# A nanobody on the helical flank of a bacterial protein-tyrosine-phosphatase

The surface this nanobody covered on its target, a bacterial protein-tyrosine-phosphatase, consisted of two neighboring helices, an adjoining loop and a stretch near the N-terminus. Leucines and other nonpolar side chains lay along it, mixed with charged and polar groups. Every structure and binding effect described here was computed, not measured.

Target sequence: MTAPDSTVSTVKVLFVCLGNICRSPSAEGMFRKYVVDAGLESRFEIDSAGTLDYHAGERADRRSEHAAQRRGIDISKHRARQIEPLDFERYDYILAMDKSNLANLERLCPAAHRHKLALMMSFAPTFGDEVPDPYYGDSAAFENVLDMLEKACRNFLTHIVEKQLLSSLKA

Starting nanobody: QLQLVESGGGLVQAGGSLRLSCTASGSANIMGWFRQGPGKEREFVAVISLNGRWIYYVDSVKGRFTISRDNAKNTLYLQMNSLKSEDTAVYYCAALVFRGDYVNAYWGKGTRVTVSS

A model of the two together, with the target as the first chain:
């Protein structure tokens, strides 16, 4: 016996850090890579944003670009932006890199949409609670960000697929 | 209307091995295995993409179970080694098929695995 059909629109994911030049563009690129590798690119809408507008319009930090490129991830076309009120309505998942990002999102997010907010590392908690800001660090800090994001993004994609399959049982 | 038929379940002693198969009536973008133990909810075991480049296992089976698929035969496999009593469950084949903006999910009827000590 097959499960009933389930109708699901695209899954919309927004990654959020402070400036949208290091952590969240890297998360966006990493997740997109896993989605493409799984053949799921048509099922997802993926973006990133910052809680501040200081870097709006800027490219990703070159150190983040280089670390991502070494892993086959191209974020060279990224342009930073600040999160906007419509983002809370549009996106299904709004994933903060650290607790400060999450606290800022909680202040801005309408109550009806607060269930969409989570820490990125909640999908890989044994590897840490937060994705540390590498801005003042060395190349090892940028590589560590990508190591953490690989684990969290793989688990997050699996979470979404698992949820889609299991939700069909309740229809 | 995709049909999924599991086979290969049975009774096996702890430490033993078993290979499950799931034959699909057509191609599926994502295929995977779930299991439901006595009195428990259905839980994820493993998933594999059509091109085989994305494979993921629940932690409790990593290193013991291997998922694979033969796309020419539309068949999904689960090789289960070093079986434990906690692996006792009905194992379900699952599939996602993409249809434009929609995703259809399909399930098999399950195959029973009992691991005895």
């Amino acid at each position: 016996m097959t499960a009933p059909d389930s109708t699901v629109s695209t899954v919309k994911v927004l990654f959020v850090c402070l400036g949208n030049i290091c952590r969240s563009p890297s998360a966006e690129g990493m997740f997109r890579k896993y989605v493409v590798d799984a053949g799921l690119e048509s099922r997802f809408e993926i973006d990133s944003a910052g809680t501040l507008d200081y870097h709006a319009g800027e490219r990703a930090d070159r150190r983040s670009e280089h670390a991502a490129q070494r892993r086959g991830i191209d974020i060279s076309k990224h342009r930073a932006r600040q999160i906007e009120p419509l983002d809370f309505e549009r996106y299904d998942y709004i994933l903060a890199m650290d607790k400060s990002n999450l606290a800022n999102l909680e202040r801005l997010c309408p109550a009806a949409h607060r269930h969409k907010l989570a820490l990125m590392m909640s999908f890989a908690p044994t590897f840490g609670d937060e994705v540390p800001d590498p801005y003042y660090g060395d190349s090892a800090a940028f590589e560590n960000v990508l190591d953490m994001l690989e684990k969290a993004c793989r688990n997050f994609l699996t979470h979404i697929v698992e949820k889609q399959l299991l939700s069909s049982l309740k229809a | 209307q995709l049909q999924l038929v599991e086979s290969g379940g049975g009774l096996v002693q702890a430490g033993g091995s078993l290979r499950l198969s799931c034959t699909a009536s057509g191609s599926a973008n994502i295929m995977g295995w779930f299991r439901q133990g006595p009195g428990k909810e259905r839980e994820f075991v493993a998933v594999i993409s059509l091109n085989g480049r994305w494979i993921y296992y629940v932690d409790s089976v990593k290193g013991r179970f291997t998922i694979s698929r033969d796309n020419a035969k539309n068949t999904l496999y689960l090789q289960m080694n070093s079986l434990k009593s906690e692996d006792t469950a009905v194992y379900y084949c699952a599939a996602l098929v993409f249809r434009g903006d929609y995703v259809n999910a399909y399930w098999g009827k399950g195959t029973r695995v009992t691991v005895s000590s």

Residues are numbered sequentially along each chain, not by an antibody scheme. In the starting model, the binder's framework residues F34, R42, F44 and W107 lay against the target's C-terminal helix. Of the binder's three variable loops, CDR1 touched target L40, CDR2 spanned both helices, and CDR3 ran past target R43 to the N-terminal stretch. Each mutant was made from the best design so far and compared with it.

## CDR3 and CDR2 at the polar rim

Think of Y102R as a predicted upgrade to binding. The binder's tyrosine, in CDR3, had only grazed target T7 and R43, and the arginine only grazed R43, so the contacts did not explain the gain. A flexible, charged side chain may simply have suited this peripheral position better than an aromatic ring. Y102R was carried forward.

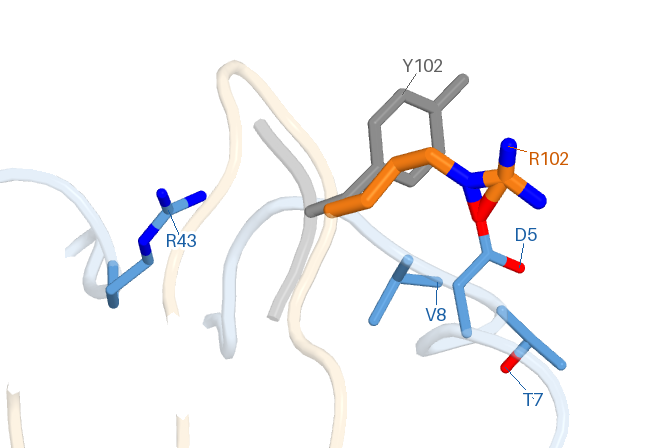
Y102R beside target D5, T7, V8 and R43, with the old side chain in gray, the new one in orange and target residues in blue. Each close-up shows one of several predicted models, with close polar atoms joined by dashes; the text follows the consensus of the predictions, so the two can differ.

Due to S49D, Y56F and D101S together, the modelled interaction was undermined. Binder position 49 still rested on target A38, and position 101 kept its backbone hydrogen bond to target R43. Without a hydroxyl, F56 lay against target N155 and T158 but no longer hydrogen-bonded to N155. Elsewhere, binder N51 lost its bond to the backbone of target D37, while binder N104 gained one to target D5. Placing an aspartate near the acidic D37 may have been costly, but no mutation could be blamed individually. All three were dropped.

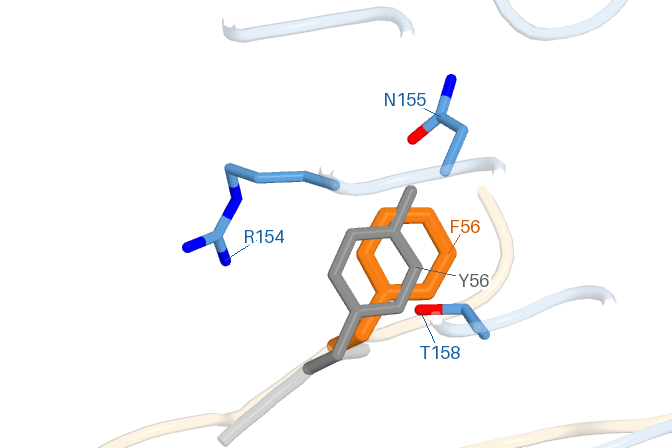
Y56F with target R154, N155 and T158.

## The nonpolar face of the two helices

The verdict on I30W was sharply reduced predicted binding. The CDR1 isoleucine had rested against target L40, whereas the mutant could not be placed on the target with confidence. The much larger indole ring probably did not fit the available space. Isoleucine stayed.

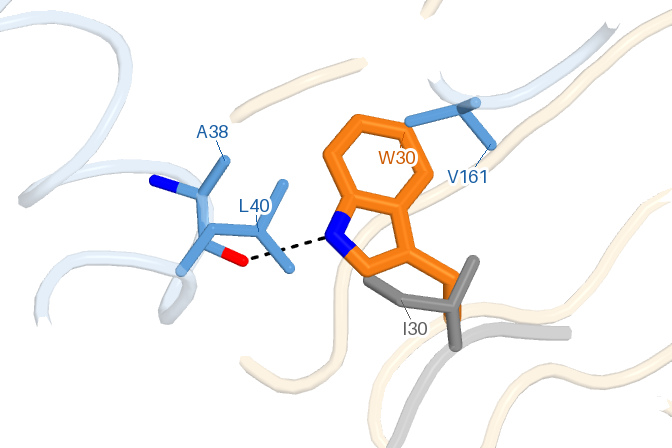
I30W with target A38, L40 and V161.

With W54N, N104R and Y106D, the binder's predicted affinity fell steeply, and no reliable arrangement of the complex emerged. Binder W54 had bridged the helices by covering target A38, L157, T158 and V161, which a small polar asparagine could hardly do. Binder N104 had only brushed target D5, and Y106 had made no lasting contact. That made the lost tryptophan the likeliest cause, although the other mutations could have disturbed CDR3. The set was discarded.

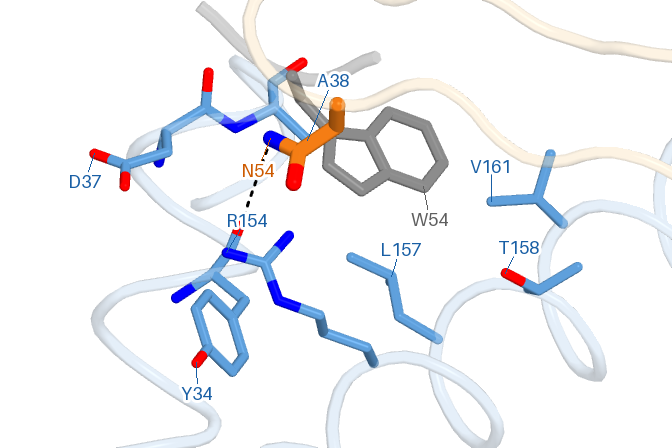
W54N with target Y34, D37, A38, R154, L157, T158 and V161.

Introducing A95Y into the binder greatly lowered its predicted affinity. The alanine, at the base of CDR3, had made only glancing contact with target L165, and the tyrosine mutant had no trustworthy placement to inspect. A large ring there may have crowded the loop's foundation, since a residue with little target contact can still have little room. Alanine was retained.

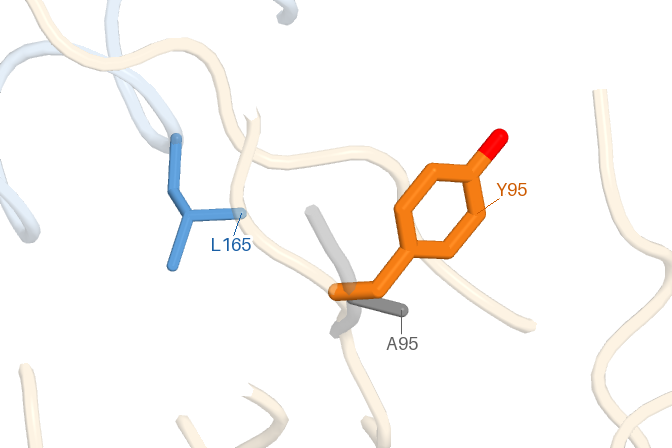
A95Y overlaid on the earlier design's pose, with target L165.

## CDR3 between the target's N-terminal stretch and Q164

Think of F98Y as an upgrade to computed binding. The binder's phenylalanine had lain against target L40 and R43. Tyrosine preserved those contacts, reached target S9 and added a hydrogen bond to target Q164. The surrounding loop also adjusted: binder D101 exchanged its backbone bond to target R43 for backbone bonding with S9, binder R102 settled against target S6, and binder V103 left R43. The gain could have come from the new hydroxyl, the reseated loop or both. F98Y joined the best design so far.

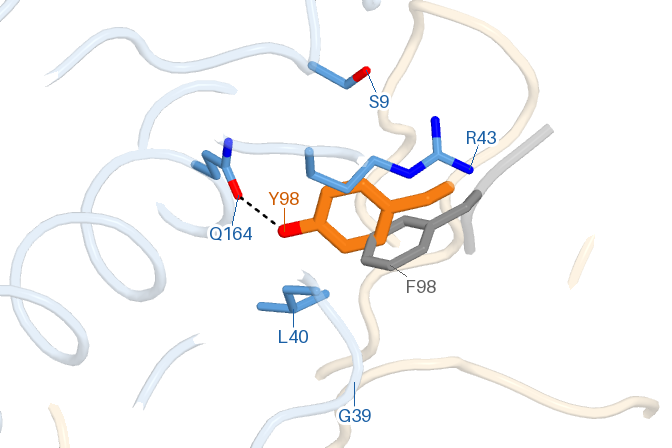
F98Y with target S9, G39, L40, R43 and Q164.

Due to R102Y, which restored the starting residue, the predicted interaction was weakened. Both side chains lay against target S6, so the contacts again offered no explanation. Still, arginine had now been preferred to tyrosine in two backgrounds, and it was kept.

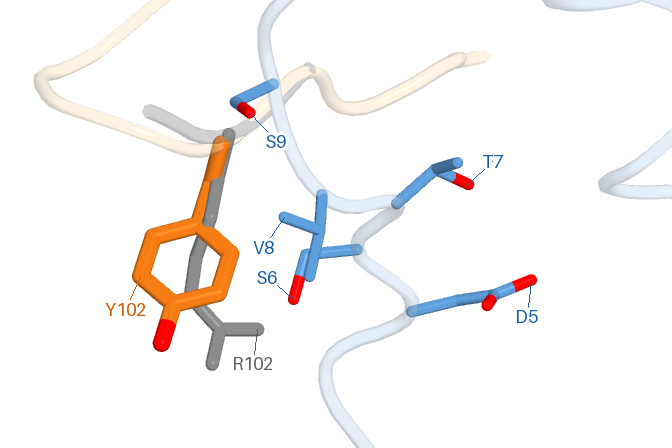
R102Y with target D5, S6, T7, V8 and S9.

The verdict on V103T was essentially unchanged predicted binding. The binder's valine had touched target T7 and S9 and formed a backbone-to-backbone hydrogen bond with T7. Threonine, similar in shape but polar, merely skimmed target R43 and Q164. Contacts of binder Y98 with target S9 and binder R102 with target S6 also lapsed, suggesting that these particular links to the N-terminal stretch were worth little. Valine stayed.

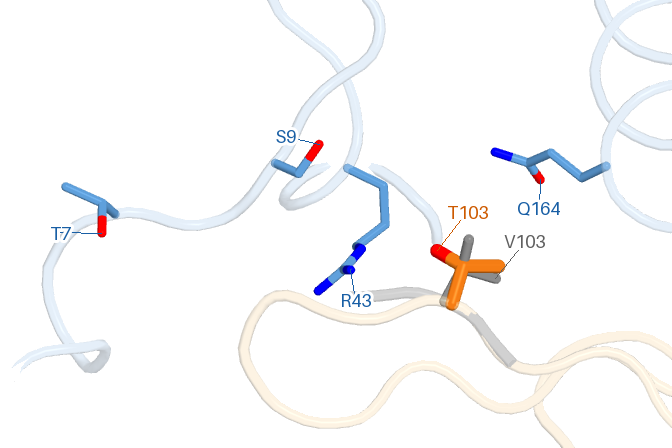
V103T with target T7, S9, R43 and Q164.

With Y98W, the binder's computed affinity fell a long way. Tryptophan still met target L40 and R43 but gave up the S9 contact and the Q164 hydrogen bond. Backbone bonds from binder G100 to target R43 and from binder D101 to target S9 disappeared too. The bulkier ring seemed to have displaced the neighboring loop, spreading the damage beyond one side chain. Tyrosine was retained.

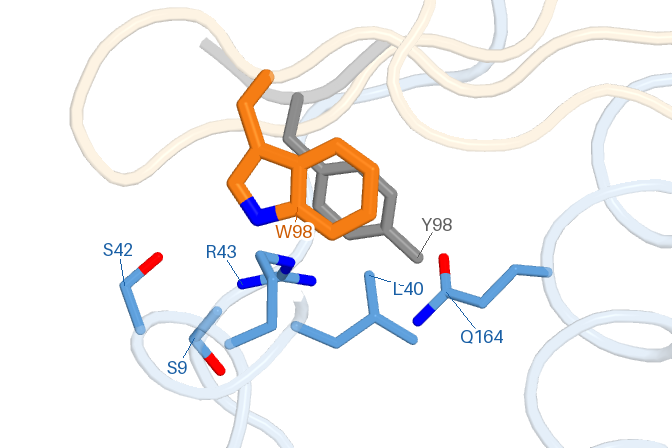
Y98W with target S9, L40, S42, R43 and Q164.

Introducing N29D, N51S and V103P into the binder raised its predicted affinity. Position 29 had no stable target contact before or after. In CDR2, S51 only brushed target D37, whose backbone N51 had hydrogen-bonded, but binder S49 now bonded to that backbone and W54 also reached D37. In CDR3, proline, which has no backbone NH to donate, gave up valine's links to target T7 and S9 and leaned on Q164. Binder Y98 and R102 lost their packing against target S9 and S6, respectively. Either a better-seated CDR2 or a stiffer CDR3 could have helped, and all three mutations were carried forward without individual credit.

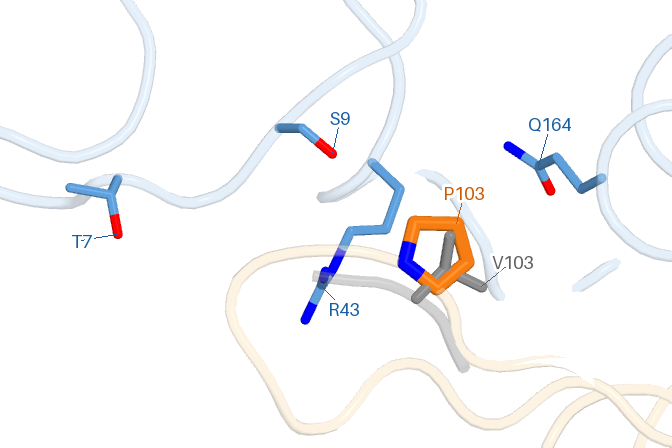
V103P with target T7, S9, R43 and Q164.

## Along the C-terminal helix and beside it

Think of A105K as a large downgrade to predicted binding. Like the binder's alanine, lysine touched target L165, and it added hydrogen bonds to the backbone and side chain of target S167. However, binder P103 came away from target Q164, and binder W107 lost its hydrogen bond to target S168. Fitting a long, charged residue beside a nonpolar patch probably cost more than the new bonds returned. Alanine stayed.

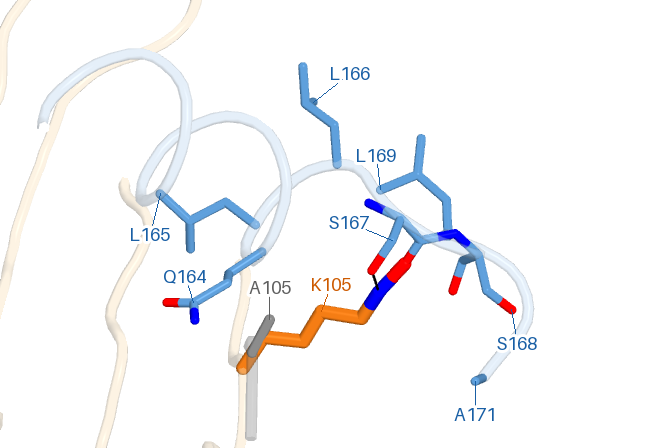
A105K with target Q164 through L169 and A171.

After R102S, the modelled interaction was largely undisturbed. In this background, both residues made only fleeting contact with target S9 and R43. Since serine did about as well as arginine, the earlier gain at binder position 102 probably owed more to removing tyrosine than to adding positive charge. The best design so far kept arginine.

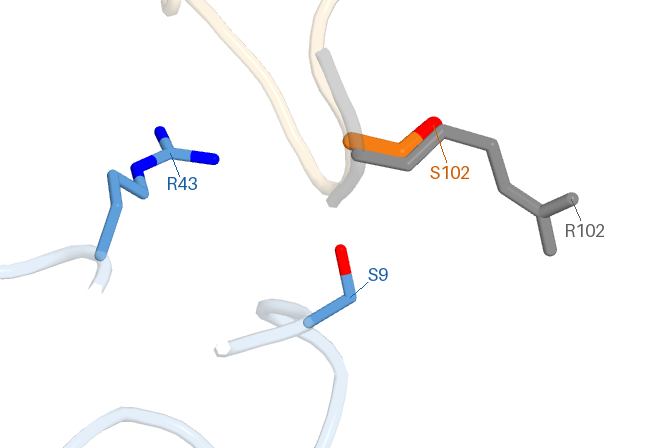
R102S with target S9 and R43.

The verdict on Y56S was improved predicted binding. The binder's tyrosine, at the end of CDR2, had stretched across target R154, N155 and T158 and hydrogen-bonded to N155. Serine touched only T158 and formed a hydrogen bond with it. A short side chain may have satisfied that nearby polar partner without the need to accommodate a ring, so a smaller footprint was no handicap. Y56S was carried forward.

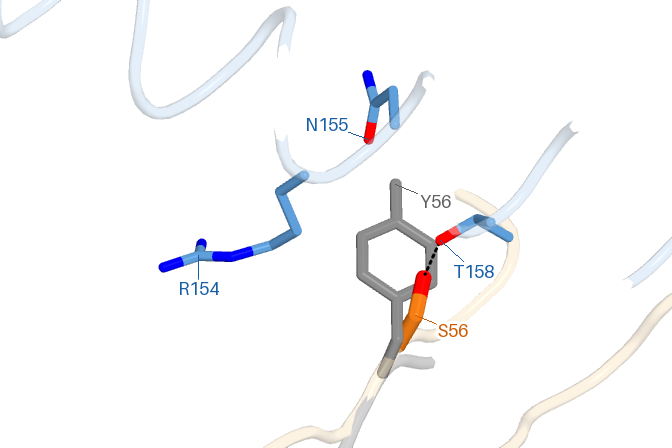
Y56S with target R154, N155 and T158.

With A94V, the binder's predicted affinity stayed about where it was. Both residues, at the start of CDR3, rested on target L165. There was apparently room for a slightly larger nonpolar group but no reward for it, and alanine remained.

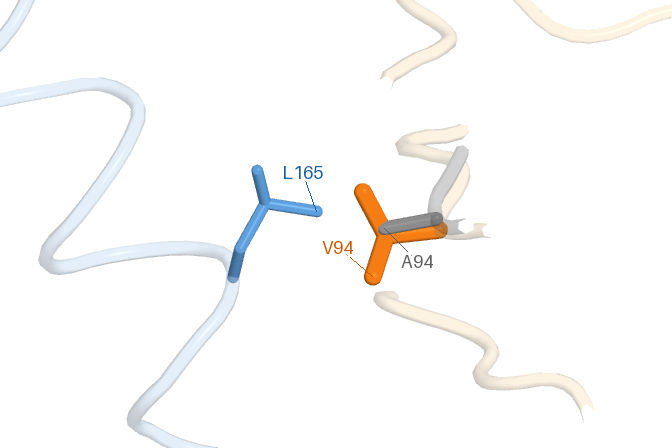
A94V with target L165.

## Around target L40 and R43

Introducing Y98L into the binder roughly preserved its computed affinity. Leucine maintained the packing against target L40 and R43 and the backbone hydrogen bond to R43. It lost tyrosine's contact and hydrogen bond with target Q164, and binder L96 and P103 also withdrew from that residue. The Q164 bond therefore looked dispensable in this background, provided a suitably sized nonpolar group covered L40 and R43. Tyrosine was kept.

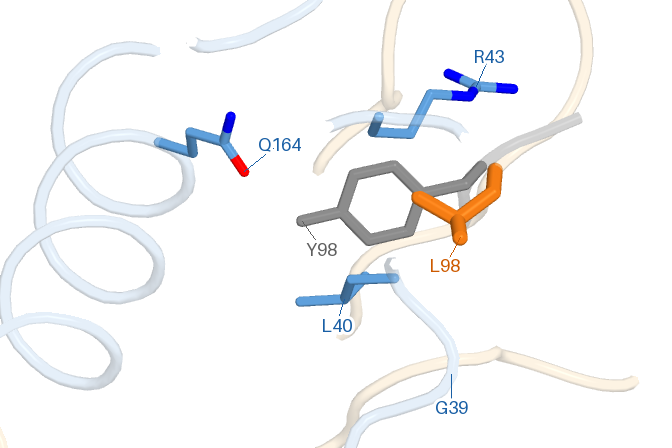
Y98L with target G39, L40, R43 and Q164.

Think of I30F, R53K and G100L together as a predicted downgrade to binding. Binder F30 pressed against target A38, L40 and V161, which isoleucine had only grazed in this background. K53 kept arginine's charge but lost its salt bridge to target D37. L100 bonded through its backbone to target S9 instead of R43, while binder R99 picked up a backbone bond to R43. Binder W54 shifted from target D37 and T158 toward Y34 and R154, and binder S51 lost a bond to the D37 backbone that was present by then. The broken salt bridge or a CDR2 displaced by the larger F30 could have been responsible, but neither was tested alone. None of the three was retained.

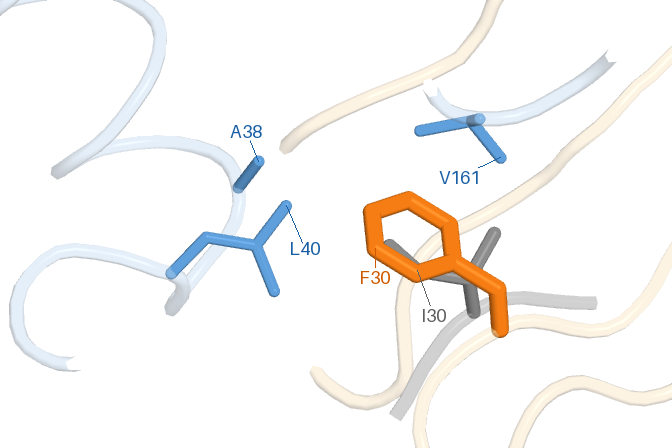
I30F with target A38, L40 and V161.

After G100F, the predicted interaction was much as before. The binder's glycine had hydrogen-bonded through its backbone to target R43, whereas phenylalanine only skimmed target V8 and R43. This part of CDR3 seemed to tolerate bulk without putting it to use, and glycine stayed.

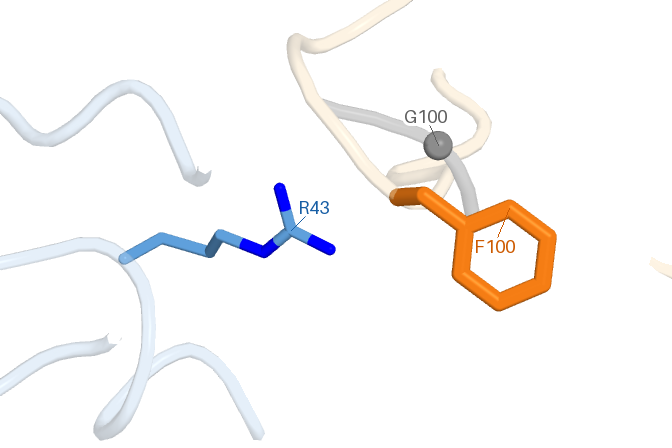
G100F with target R43.

## The whole interface

The best design overall carried N29D, N51S, Y56S, F98Y, Y102R and V103P. It was predicted to bind far better than the starting nanobody, and its interface was modelled with confidence.

Final sequence: QLQLVESGGGLVQAGGSLRLSCTASGSADIMGWFRQGPGKEREFVAVISLSGRWISYVDSVKGRFTISRDNAKNTLYLQMNSLKSEDTAVYYCAALVYRGDRPNAYWGKGTRVTVSS

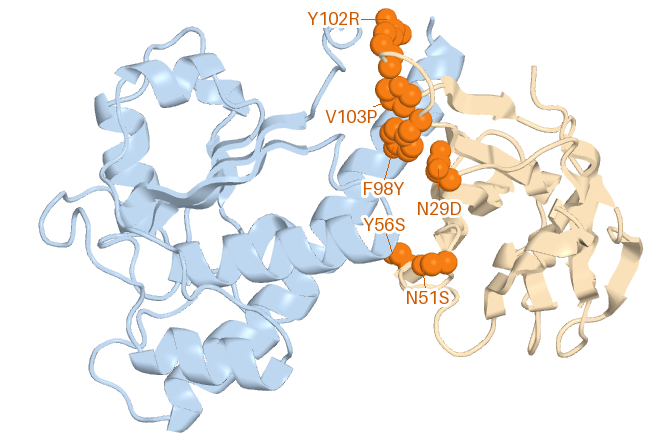
The final complex, with the target in pale blue, the binder in pale orange and side chains that differ from the start as orange spheres.

The predictions favored a binder that kept the two helices covered with closely fitting nonpolar groups. A large aromatic at binder position 54 bridged them, while binder F34, F44 and W107 lined the C-terminal helix, and A94, L96 and A105 gathered around target L165. Polar contacts bordered this core: binder R53 formed a salt bridge with target D37, S49 and S51 bonded to its backbone, and a small hydroxyl-bearing residue at binder position 56 engaged target T158.

In CDR3, the predictions favored tyrosine or leucine at position 98 against target L40 and R43, and arginine or serine at 102. Proline at 103 belonged to a favorable combination, while valine at 94 and phenylalanine at 100 were merely tolerated. They argued against tyrosine at binder position 102 and against combinations that removed W54 or loosened the hold on target D37. Among single mutations, the clearest thing to avoid was excess bulk near the core: tryptophan at binder position 30 or 98, tyrosine at 95 and lysine at 105.